Antibody Fv design against a DUF5666 domain-containing protein

Target, a DUF5666 domain-containing protein from Pseudomonadota: MSLRSTAILVAALAIAAGTATAWAHHGWSWAEAEQMQLRGVVKQVQIAPPHPWLDVQTADDGLWRVELGNPSQTQRAGFVEGSAKPGDAVVATGNRSQDRAEKRMKAVQISVGGKTYDIYPERIRR

Starting Fv, with the heavy and light chains each numbered sequentially: VH: QVQLQQSGAELVKPGASVKISCKASGYTFTYHAMNWVKQRPGKGLEWIGQINPGRGETNYNGKFKGKATLTADKSSSTAYMQFSSLTSEDSAVYFCARSYDDDSFFFDYWGQGTTLTVSS VL: DIQMTQTTSSLSASLGDRVSISCRASQDIDNMLNWYQQKPDGTVKLLIHYASYLQSGVPSRFSGSGFGTDYSLTITNLEQEDIATYFCQQSKEEPVTFGAGTKLEIK

The predicted pose of the binder on its target:
């Protein structure tokens, strides 16, 4: 590393700015850094590897694939078989695919059936 | 078809640095995390860390923090692992391995391995 | 860290045999358990993820099972190409960790 050379005495800085941003935010390789909220109706639910997911029908933006955490992470958040059913209203918060033609997001939080499930509590932005 | 092609074997002296490359092809490089794994002769495997090539974010096994540095170059679809202050304990075969994403640590494609030998 | 134990370091079997390779985790890993094959030339291939889900292209004579802390890989109708070392790996929590491996030889 790099930027911590002798100039450190003066900078202590660092570099900090760029690197601070990097270590403060975690994301998925395929998804955008900005979180968004998606609202719709559940069409289908699958609880299986590699990630449990929901298909969510939006009013005017088509059908989205909403991926949850890995099976263990999803279960530990309390989201299990029966937590969501086709026809349920749902709000998902997460990061959409970098490919804007792909209607796919990785959820960090999902609200359905009157309950909120924090899939990745550390990644939820306020 | 997914391929991970690693750079060739390295013979280096203690105290040196080395940079091992892993060139990916057959998939969208920024859609999958890249991992690095150490294998010493007759030993098991140790996960070194992971890089998210889309944004350059890294996550390390604490055992390798300060020892290994992971980077990626999106334009060449190549991941890199650099070691510094090498000792004989660093002599091993090193693999790059793709995972589905940063929370699904099953490694579905592996590079061929790079043998690193640290000797005086 | 979660320790993964494969108590059998090597085993020998005959062509056509059925063998099972055991893997134990130091704590419950919620079926977040993967199996890898490393051929004698050093190449590594994923066989099974999430305890029992077979990777595409892997022969159906390979299967995985287990629950909690105890997992196994079963190979039926052993073939010459199955000569390899088999590693388990947990992906429940970081750092992800591997068993020491079980070397399979065919008599």
């Amino acid at each position: 590393m790099s930027l911590r050379s002798t100039a450190i005495l003066v900078a202590a800085l660092a570099i900090a700015a760029g690197t601070a941003t990097a270590w403060a935010h975690h994301g998925w390789s395929w998804a955008e850094a900005e979180q968004m909220q998606l609202r719709g109706v559940v069409k289908q639910v699958q609880i299986a590897p590699p990630h449990p997911w929901l298909d969510v029908q939006t009013a005017d933006d088509g059908l989205w694939r909403v991926e949850l955490g890995n099976p263990s992470q999803t279960q530990r958040a309390g989201f299990v078989e029966g937590s969501a059913k086709p026809g349920d209203a749902v709000v998902a918060t997460g990061n959409r695919s970098q490919d804007r033609a792909e209607k796919r997001m990785k959820a960090v939080q999902i609200s359905v059936g009157g309950k909120t499930y924090d899939i990745y509590p550390e990644r939820i932005r306020r | 078809q997914v391929q991970l092609q690693q750079s060739g074997a390295e013979l280096v002296k203690p105290g040196a640095s080395v940079k091992i490359s892993c060139k990916a092809s057959g998939y969208t490089f920024t859609y999958h995390a890249m991992n690095w794994v150490k294998q010493r002769p007759g030993k098991g495997l140790e996960w070194i860390g992971q890089i998210n090539p889309g944004r350059g974010e890294t996550n390390y096994n604490g055992k390798f923090k300060g020892k290994a540095t992971l980077t990626a170059d999106k334009s060449s679809s190549t991941a890199y692992m650099q070691f510094s202050s090498l000792t004989s304990e660093d002599s091993a075969v090193y693999f790059c391995a793709r995972s589905y994403d940063d929370d699904s640590f099953f490694f579905d494609y592996w590079g061929q391995g790079t043998t690193l030998t640290v000797s005086s | 860290d979660i320790q993964m134990t494969q108590t059998t370091s090597s085993l020998s079997a005959s062509l056509g045999d059925r063998v099972s390779i055991s893997c134990r985790a130091s704590q419950d890993i919620d079926n977040m358990l993967n199996w890898y094959q490393q051929k004698p030339d050093g190449t590594v291939k994923l066989l099974i993820h999430y305890a029992s889900y077979l990777q595409s292209g892997v022969p159906s004579r390979f299967s995985g099972s287990g629950f909690g802390t105890d997992y196994s890989l079963t190979i039926t109708n052993l073939e010459q190409e199955d000569i390899a070392t088999y590693f388990c790996q947990q992906s429940k929590e970081e750092p992800v960790t591997f068993g020491a491996g079980t070397k399979l030889e065919i008599k």

All structures and effects on binding come from a prediction model's assessment of the interface, not from measurement.

1. Heavy Pro53Gly + heavy Asp103Glu. The proline, in CDR-H2, grazes target Ser29. The aspartate, in CDR-H3, hydrogen-bonds to target His51, Asn70 and Tyr120 and forms a salt bridge with Lys106. The mutant ranks far worse than the starting design, which remains the incumbent. No reliable pose emerges. Glutamate may be too long for this polar network, or glycine may loosen CDR-H2.

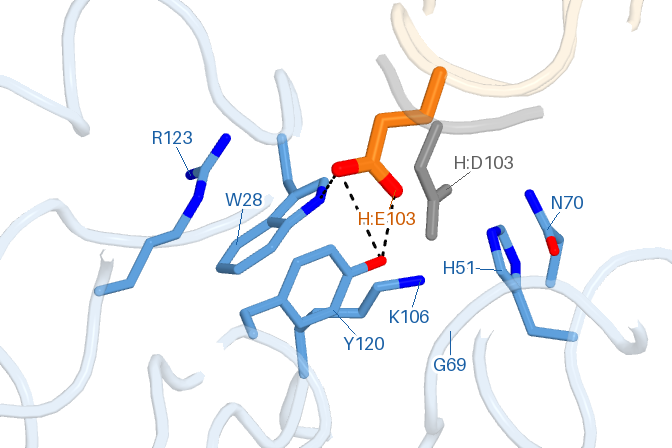
Heavy Asp103Glu, with the old side chain gray, the new one orange, and target residues including His51, Asn70, Lys106 and Tyr120 blue. In every panel, a dashed line is a polar contact in that particular model; some don't hold up in repeat predictions, and the text doesn't count them.

2. Heavy Glu57Asp + light Tyr53Arg. The CDR-H2 glutamate lies against target His26, and the CDR-L2 tyrosine against target Pro49. Predicted binding is sharply reduced. The model cannot place this mutant confidently; arginine may cover the proline ring poorly, or aspartate may fall short of the histidine.

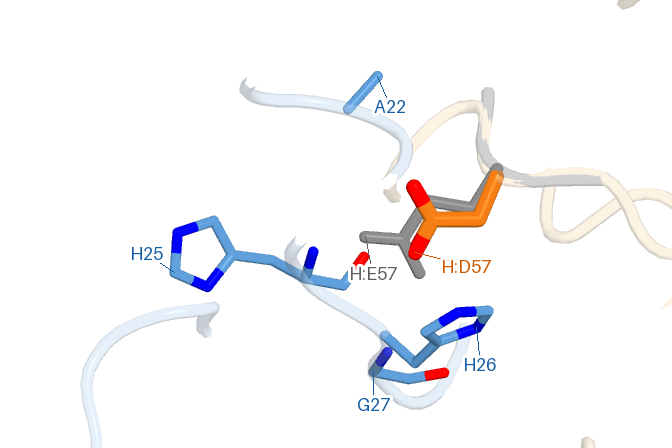
Heavy Glu57Asp laid onto the earlier pose, near target His25, His26 and Gly27.

3. Heavy Tyr31Phe. This CDR-H1 tyrosine rests on target Trp30. The modelled interface improves, and the mutant becomes the incumbent. Phenylalanine keeps that contact and also meets target Gln98 and Asp99, suggesting that the ring settles more closely without its hydroxyl.

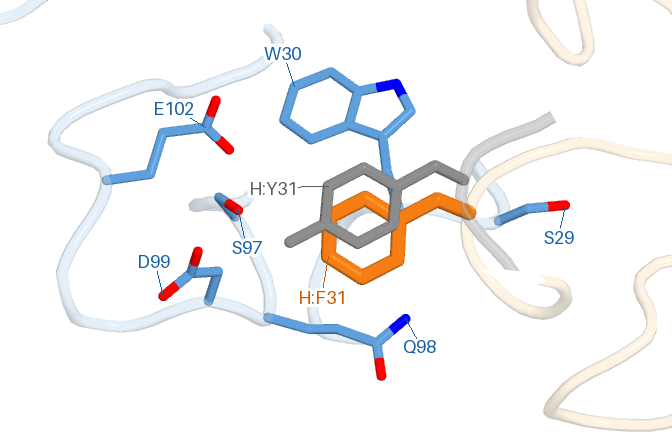
Heavy Tyr31Phe beside target Trp30, Gln98 and Asp99.

4. Heavy Asp101Pro. The CDR-H3 aspartate hydrogen-bonds to target Trp30, touches His51 and pairs with Lys106, though the target's acidic Glu67 is close. The change is expected to reduce affinity greatly and is dropped. There is no dependable pose, plausibly because proline removes the carboxylate and constrains the loop backbone.

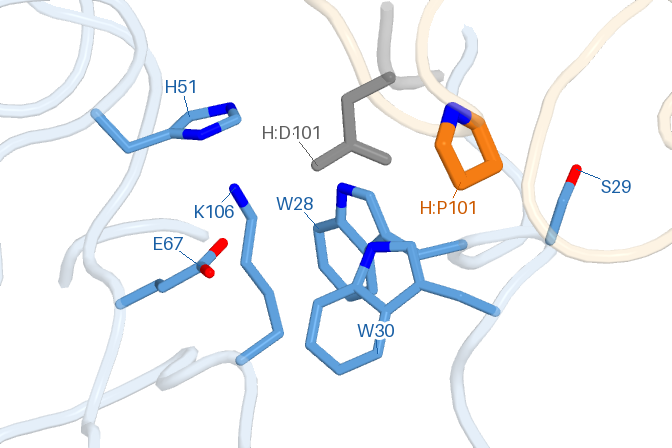
Heavy Asp101Pro laid onto the earlier pose, near target Trp30, His51 and Lys106.

5. Heavy Ser104Asn + light Lys92Glu. The CDR-H3 serine hydrogen-bonds to target His51, while the CDR-L3 lysine sits against target Arg76, another positive charge. Predicted binding is improved, and both changes are kept. Asparagine bonds to the backbone of target Pro50 and touches Asn70. Glutamate hydrogen-bonds to target Ser72 and takes over a salt bridge to Arg76 from light Asp30. Turning repulsion into attraction probably helps, although either change could be responsible.

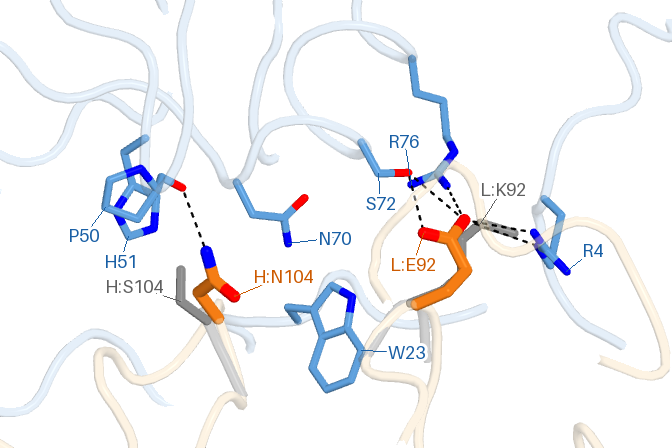
Light Lys92Glu and heavy Ser104Asn with target Pro50, Asn70, Ser72 and Arg76.

6. Heavy Asn52Gln + light Tyr50Trp. The CDR-H2 asparagine contacts target Ser29, and the CDR-L2 tyrosine spans target Pro49 and Pro71. The modelled interface deteriorates markedly, so the incumbent stays. Tryptophan still meets both prolines, but glutamine only brushes target Gly27 and Ser29, and heavy Ala33 loses its backbone bond to that serine. Either larger side chain may upset a close fit.

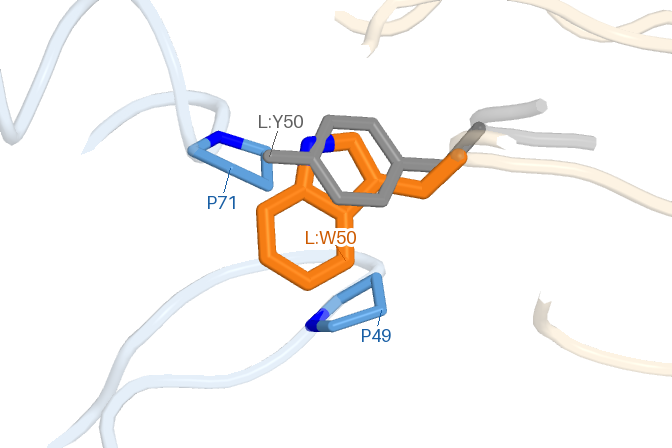
Light Tyr50Trp beside target Pro49 and Pro71.

7. Heavy His32Tyr + heavy Asp103Gly. The CDR-H1 histidine skims target Ser29; the aspartate engages target Trp28, His51, Asn70, Lys106 and Tyr120. This pair ranks far worse. The pose shifts, tyrosine finds no lasting contact, and glycine retains only a backbone hydrogen bond to target Asn70. Losing the carboxylate's network is a likely cause.

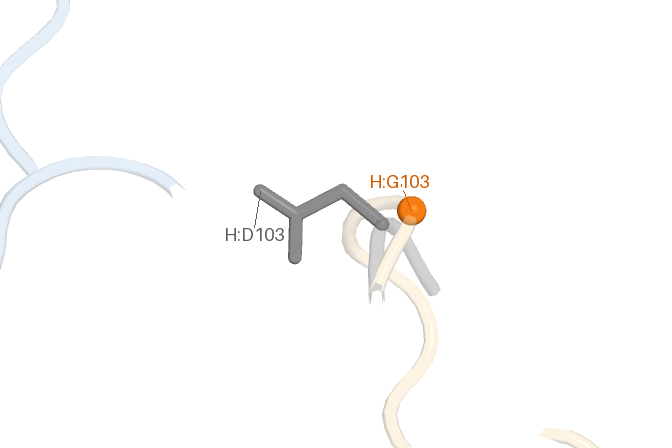
Heavy Asp103Gly, with the old binder laid onto the new pose and no target residue near enough to draw.

8. Heavy Asp101Glu + light Asp30Asn. The heavy aspartate contacts target Trp30, His51 and Lys106, and the light one, in CDR-L1, hydrogen-bonds to target Ser72. Together the changes are expected to enhance affinity, giving a new incumbent. Glutamate keeps the bonds to target Trp30 and Lys106 and lies against Trp28, while asparagine adds a hydrogen bond to target Gln75. Target His51 now bonds to heavy Tyr100 instead of heavy Asp103. The longer acid, the neutral amide or both may account for the gain.

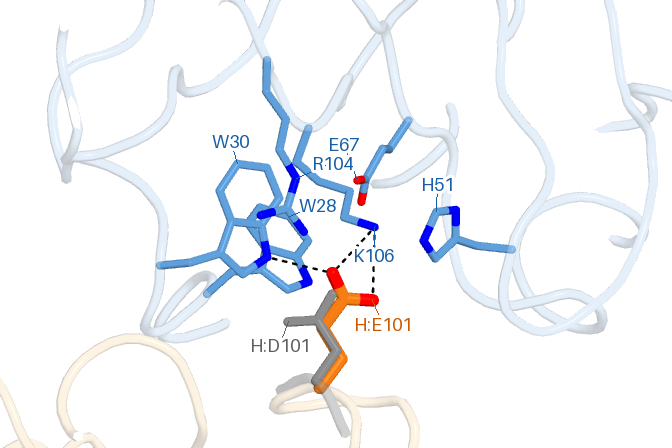
Heavy Asp101Glu among target Trp28, Trp30, Glu67 and Lys106.

9. Heavy Arg55Leu + heavy Phe106Leu. The CDR-H2 arginine hydrogen-bonds to the target backbone at Trp28 and Ala31, and the CDR-H3 phenylalanine covers target Pro50. Predicted binding is greatly reduced. Heavy Leu55 has no stable partner, and heavy Leu106 hardly reaches the proline. Leucine offers neither side-chain hydrogen bonds nor a broad ring, so both losses may matter.

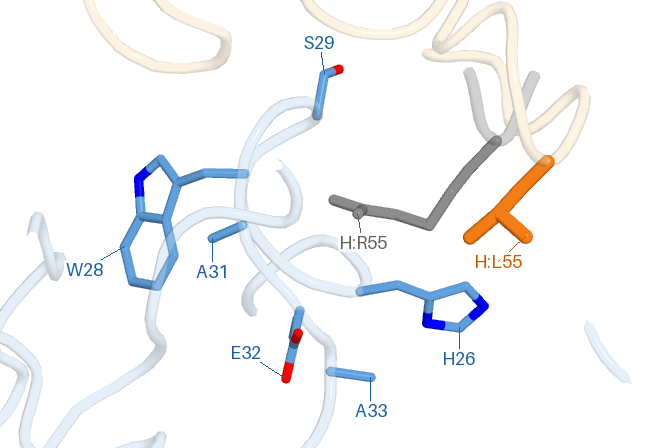
Heavy Arg55Leu near target Trp28, Ala31 and Ala33.

10. Heavy Phe106Trp. The phenylalanine sits on target Pro50. Against the incumbent, the mutant ranks far worse. Tryptophan touches both target Pro49 and Pro50, but heavy Tyr100 loses its bond to target His51, and light Met32 leaves target Pro71. The bigger ring seems to gain contact at its neighbours' expense.

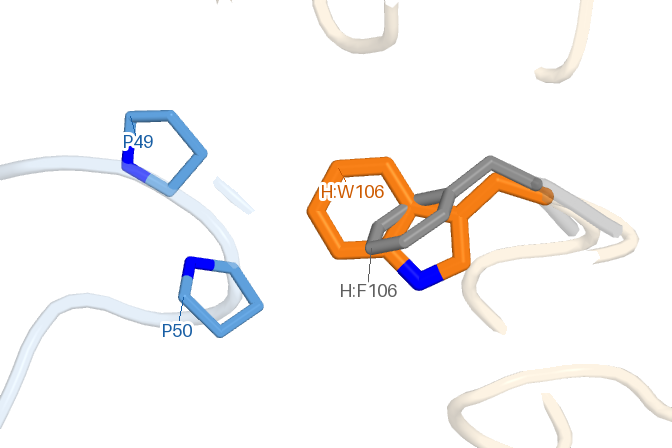
Heavy Phe106Trp beside target Pro49 and Pro50.

11. Heavy Thr30Tyr + light Asn30Leu. The CDR-H1 threonine lightly touches target Ser29, Trp30 and Gln98; the asparagine hydrogen-bonds to target Ser72 and Gln75. Predicted binding is reduced, and neither change is kept. Tyrosine leans on target Gln98 and leucine on target Ser72, but both hydrogen bonds are gone, which may outweigh the added packing.

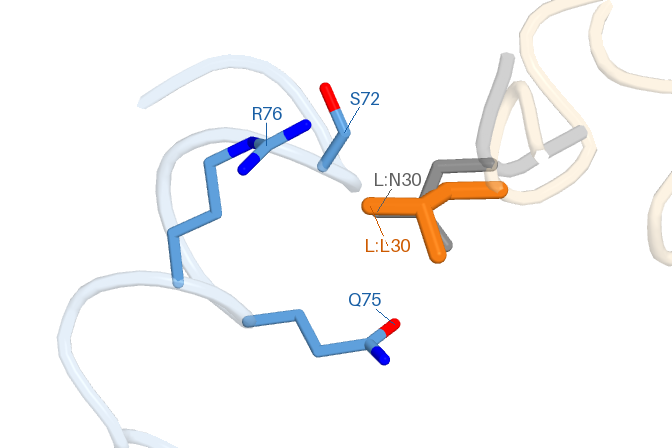
Light Asn30Leu near target Ser72, Gln75 and Arg76.

12. Light Tyr50Val + light Glu92Pro. The tyrosine covers target Pro49 and Pro71, and the glutamate bonds to target Ser72 and Arg76. The modelled interface deteriorates severely. With the pose uncertain, only chemistry suggests why: valine is probably too short to span the prolines, and proline cannot form the salt bridge.

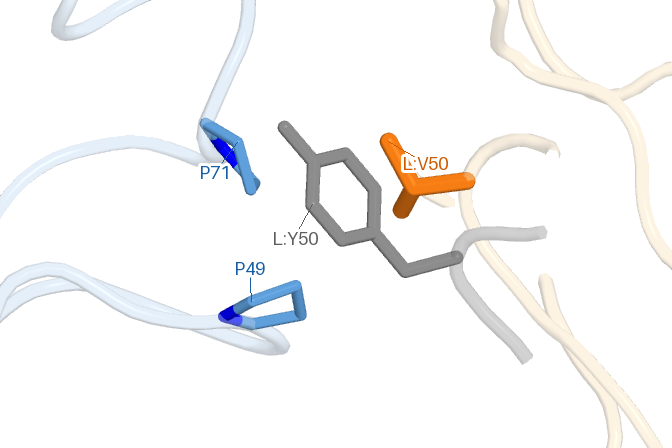
Light Tyr50Val with target Pro49 and Pro71.

13. Light Tyr50Asn + light Tyr53Phe. Both tyrosines contact target Pro49, and the first also reaches target Pro71. These changes are expected to reduce affinity substantially. Both new residues still meet target Pro49, but asparagine misses Pro71, and the hydrogen bonds of CDR-H3 rearrange. Loss of the bridging ring is a plausible cause, though the other tyrosine's hydroxyl may also count.

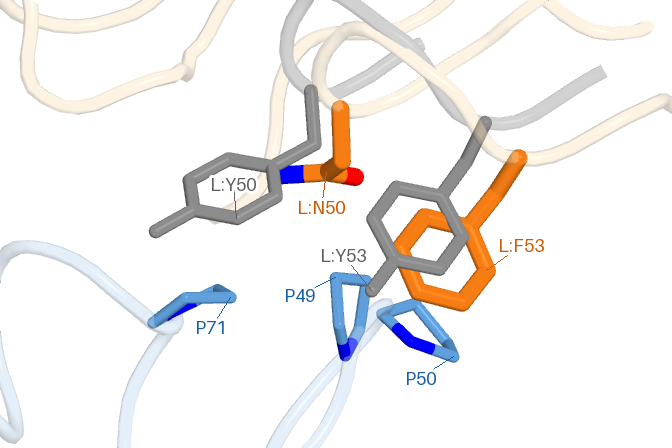
Light Tyr50Asn and light Tyr53Phe beside target Pro49, Pro50 and Pro71.

14. Heavy Asn52Ser + heavy Tyr100Leu. The asparagine touches target Ser29; the CDR-H3 tyrosine lies over target Pro50 and His51, hydrogen-bonding to the latter. The result ranks far worse than the incumbent. Serine keeps its contact, but leucine holds only the proline, and heavy Asp102 loses contacts with target Ser29. Releasing the histidine or disturbing the bonds around the target serine could explain this.

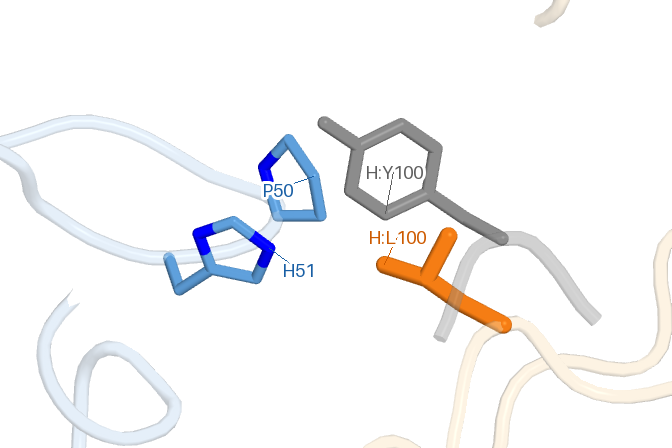
Heavy Tyr100Leu next to target Pro50 and His51.

15. Heavy Asp102Gly + heavy Asp103Val. In CDR-H3, the first aspartate touches target Trp28 and hydrogen-bonds to Ser29, while the second bonds to target Trp28, Asn70 and Tyr120. Predicted binding is strongly reduced. The model finds no convincing placement, presumably because neither new side chain can hydrogen-bond.

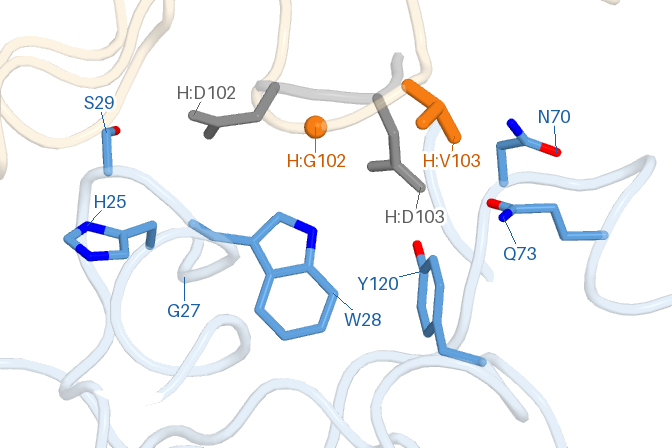
Heavy Asp102Gly and heavy Asp103Val among target Trp28, Ser29, Asn70 and Tyr120.

16. Heavy Asn52Arg. The asparagine rests against target Ser29. With arginine, the modelled interface deteriorates sharply. The side chain meets target His26 instead and the pose moves, costing heavy Arg55, Tyr100 and Glu101 hydrogen bonds to the target. The site probably cannot take so long a residue without displacing the Fv.

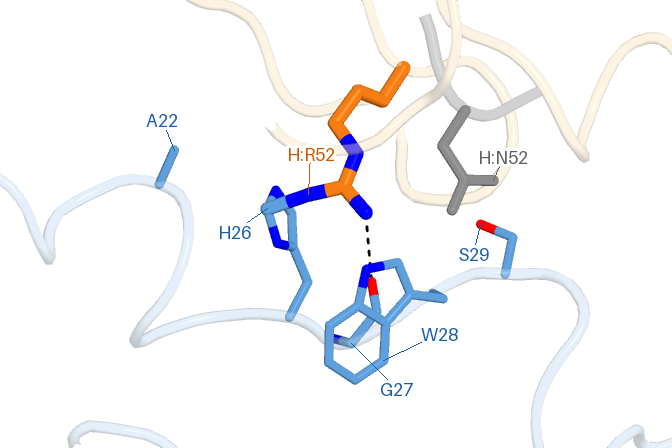
Heavy Asn52Arg near target His26, Gly27 and Ser29.

The best design is mutant 8, which carries heavy Tyr31Phe + Asp101Glu + Ser104Asn and light Asp30Asn + Lys92Glu. It ranks far better than the starting Fv, and its interface is predicted with confidence.

Final sequence: VH: QVQLQQSGAELVKPGASVKISCKASGYTFTFHAMNWVKQRPGKGLEWIGQINPGRGETNYNGKFKGKATLTADKSSSTAYMQFSSLTSEDSAVYFCARSYEDDNFFFDYWGQGTTLTVSS VL: DIQMTQTTSSLSASLGDRVSISCRASQDINNMLNWYQQKPDGTVKLLIHYASYLQSGVPSRFSGSGFGTDYSLTITNLEQEDIATYFCQQSEEEPVTFGAGTKLEIK

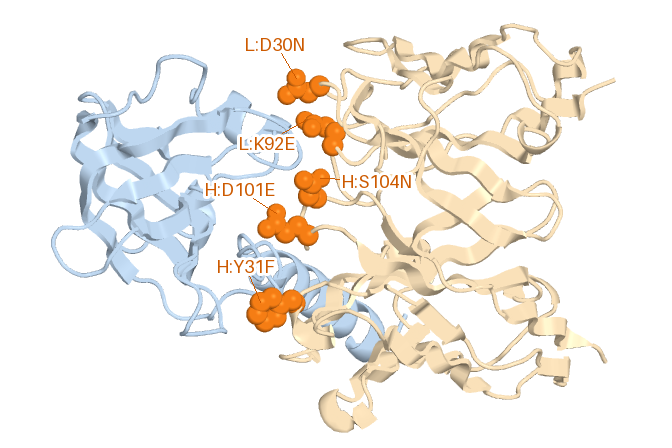
The final complex, with the target pale blue, the binder pale orange and side chains that differ from the start as orange spheres.

The predictions favor an acidic, hydrogen-bonding CDR-H3. Heavy Glu101 pairs with target Lys106 and bonds to Trp30, while heavy Asp102, Asp103 and Asn104 engage target Trp28, Ser29, Pro50, Asn70 and Tyr120. Around this polar centre they favor aromatic rings: heavy Tyr100 and Phe106 on target Pro50, light Tyr50 across target Pro49 and Pro71, light Tyr53 on target Pro49, and heavy Phe31, in preference to tyrosine, on target Trp30.

Facing the target's helix, the favored design has an amide at light 30 for target Ser72 and Gln75, and an acid at light 92 for target Arg76. In CDR-H2, it keeps a compact heavy Asn52 against target Ser29, with heavy Arg55 donating hydrogen bonds to the target backbone.

Single changes argue against proline at heavy 101, tryptophan at heavy 106 and arginine at heavy 52. Paired changes, which leave each position's share uncertain, argue against replacing heavy Asp103, resizing light Tyr50 or trading hydrogen-bonding side chains for aliphatic ones.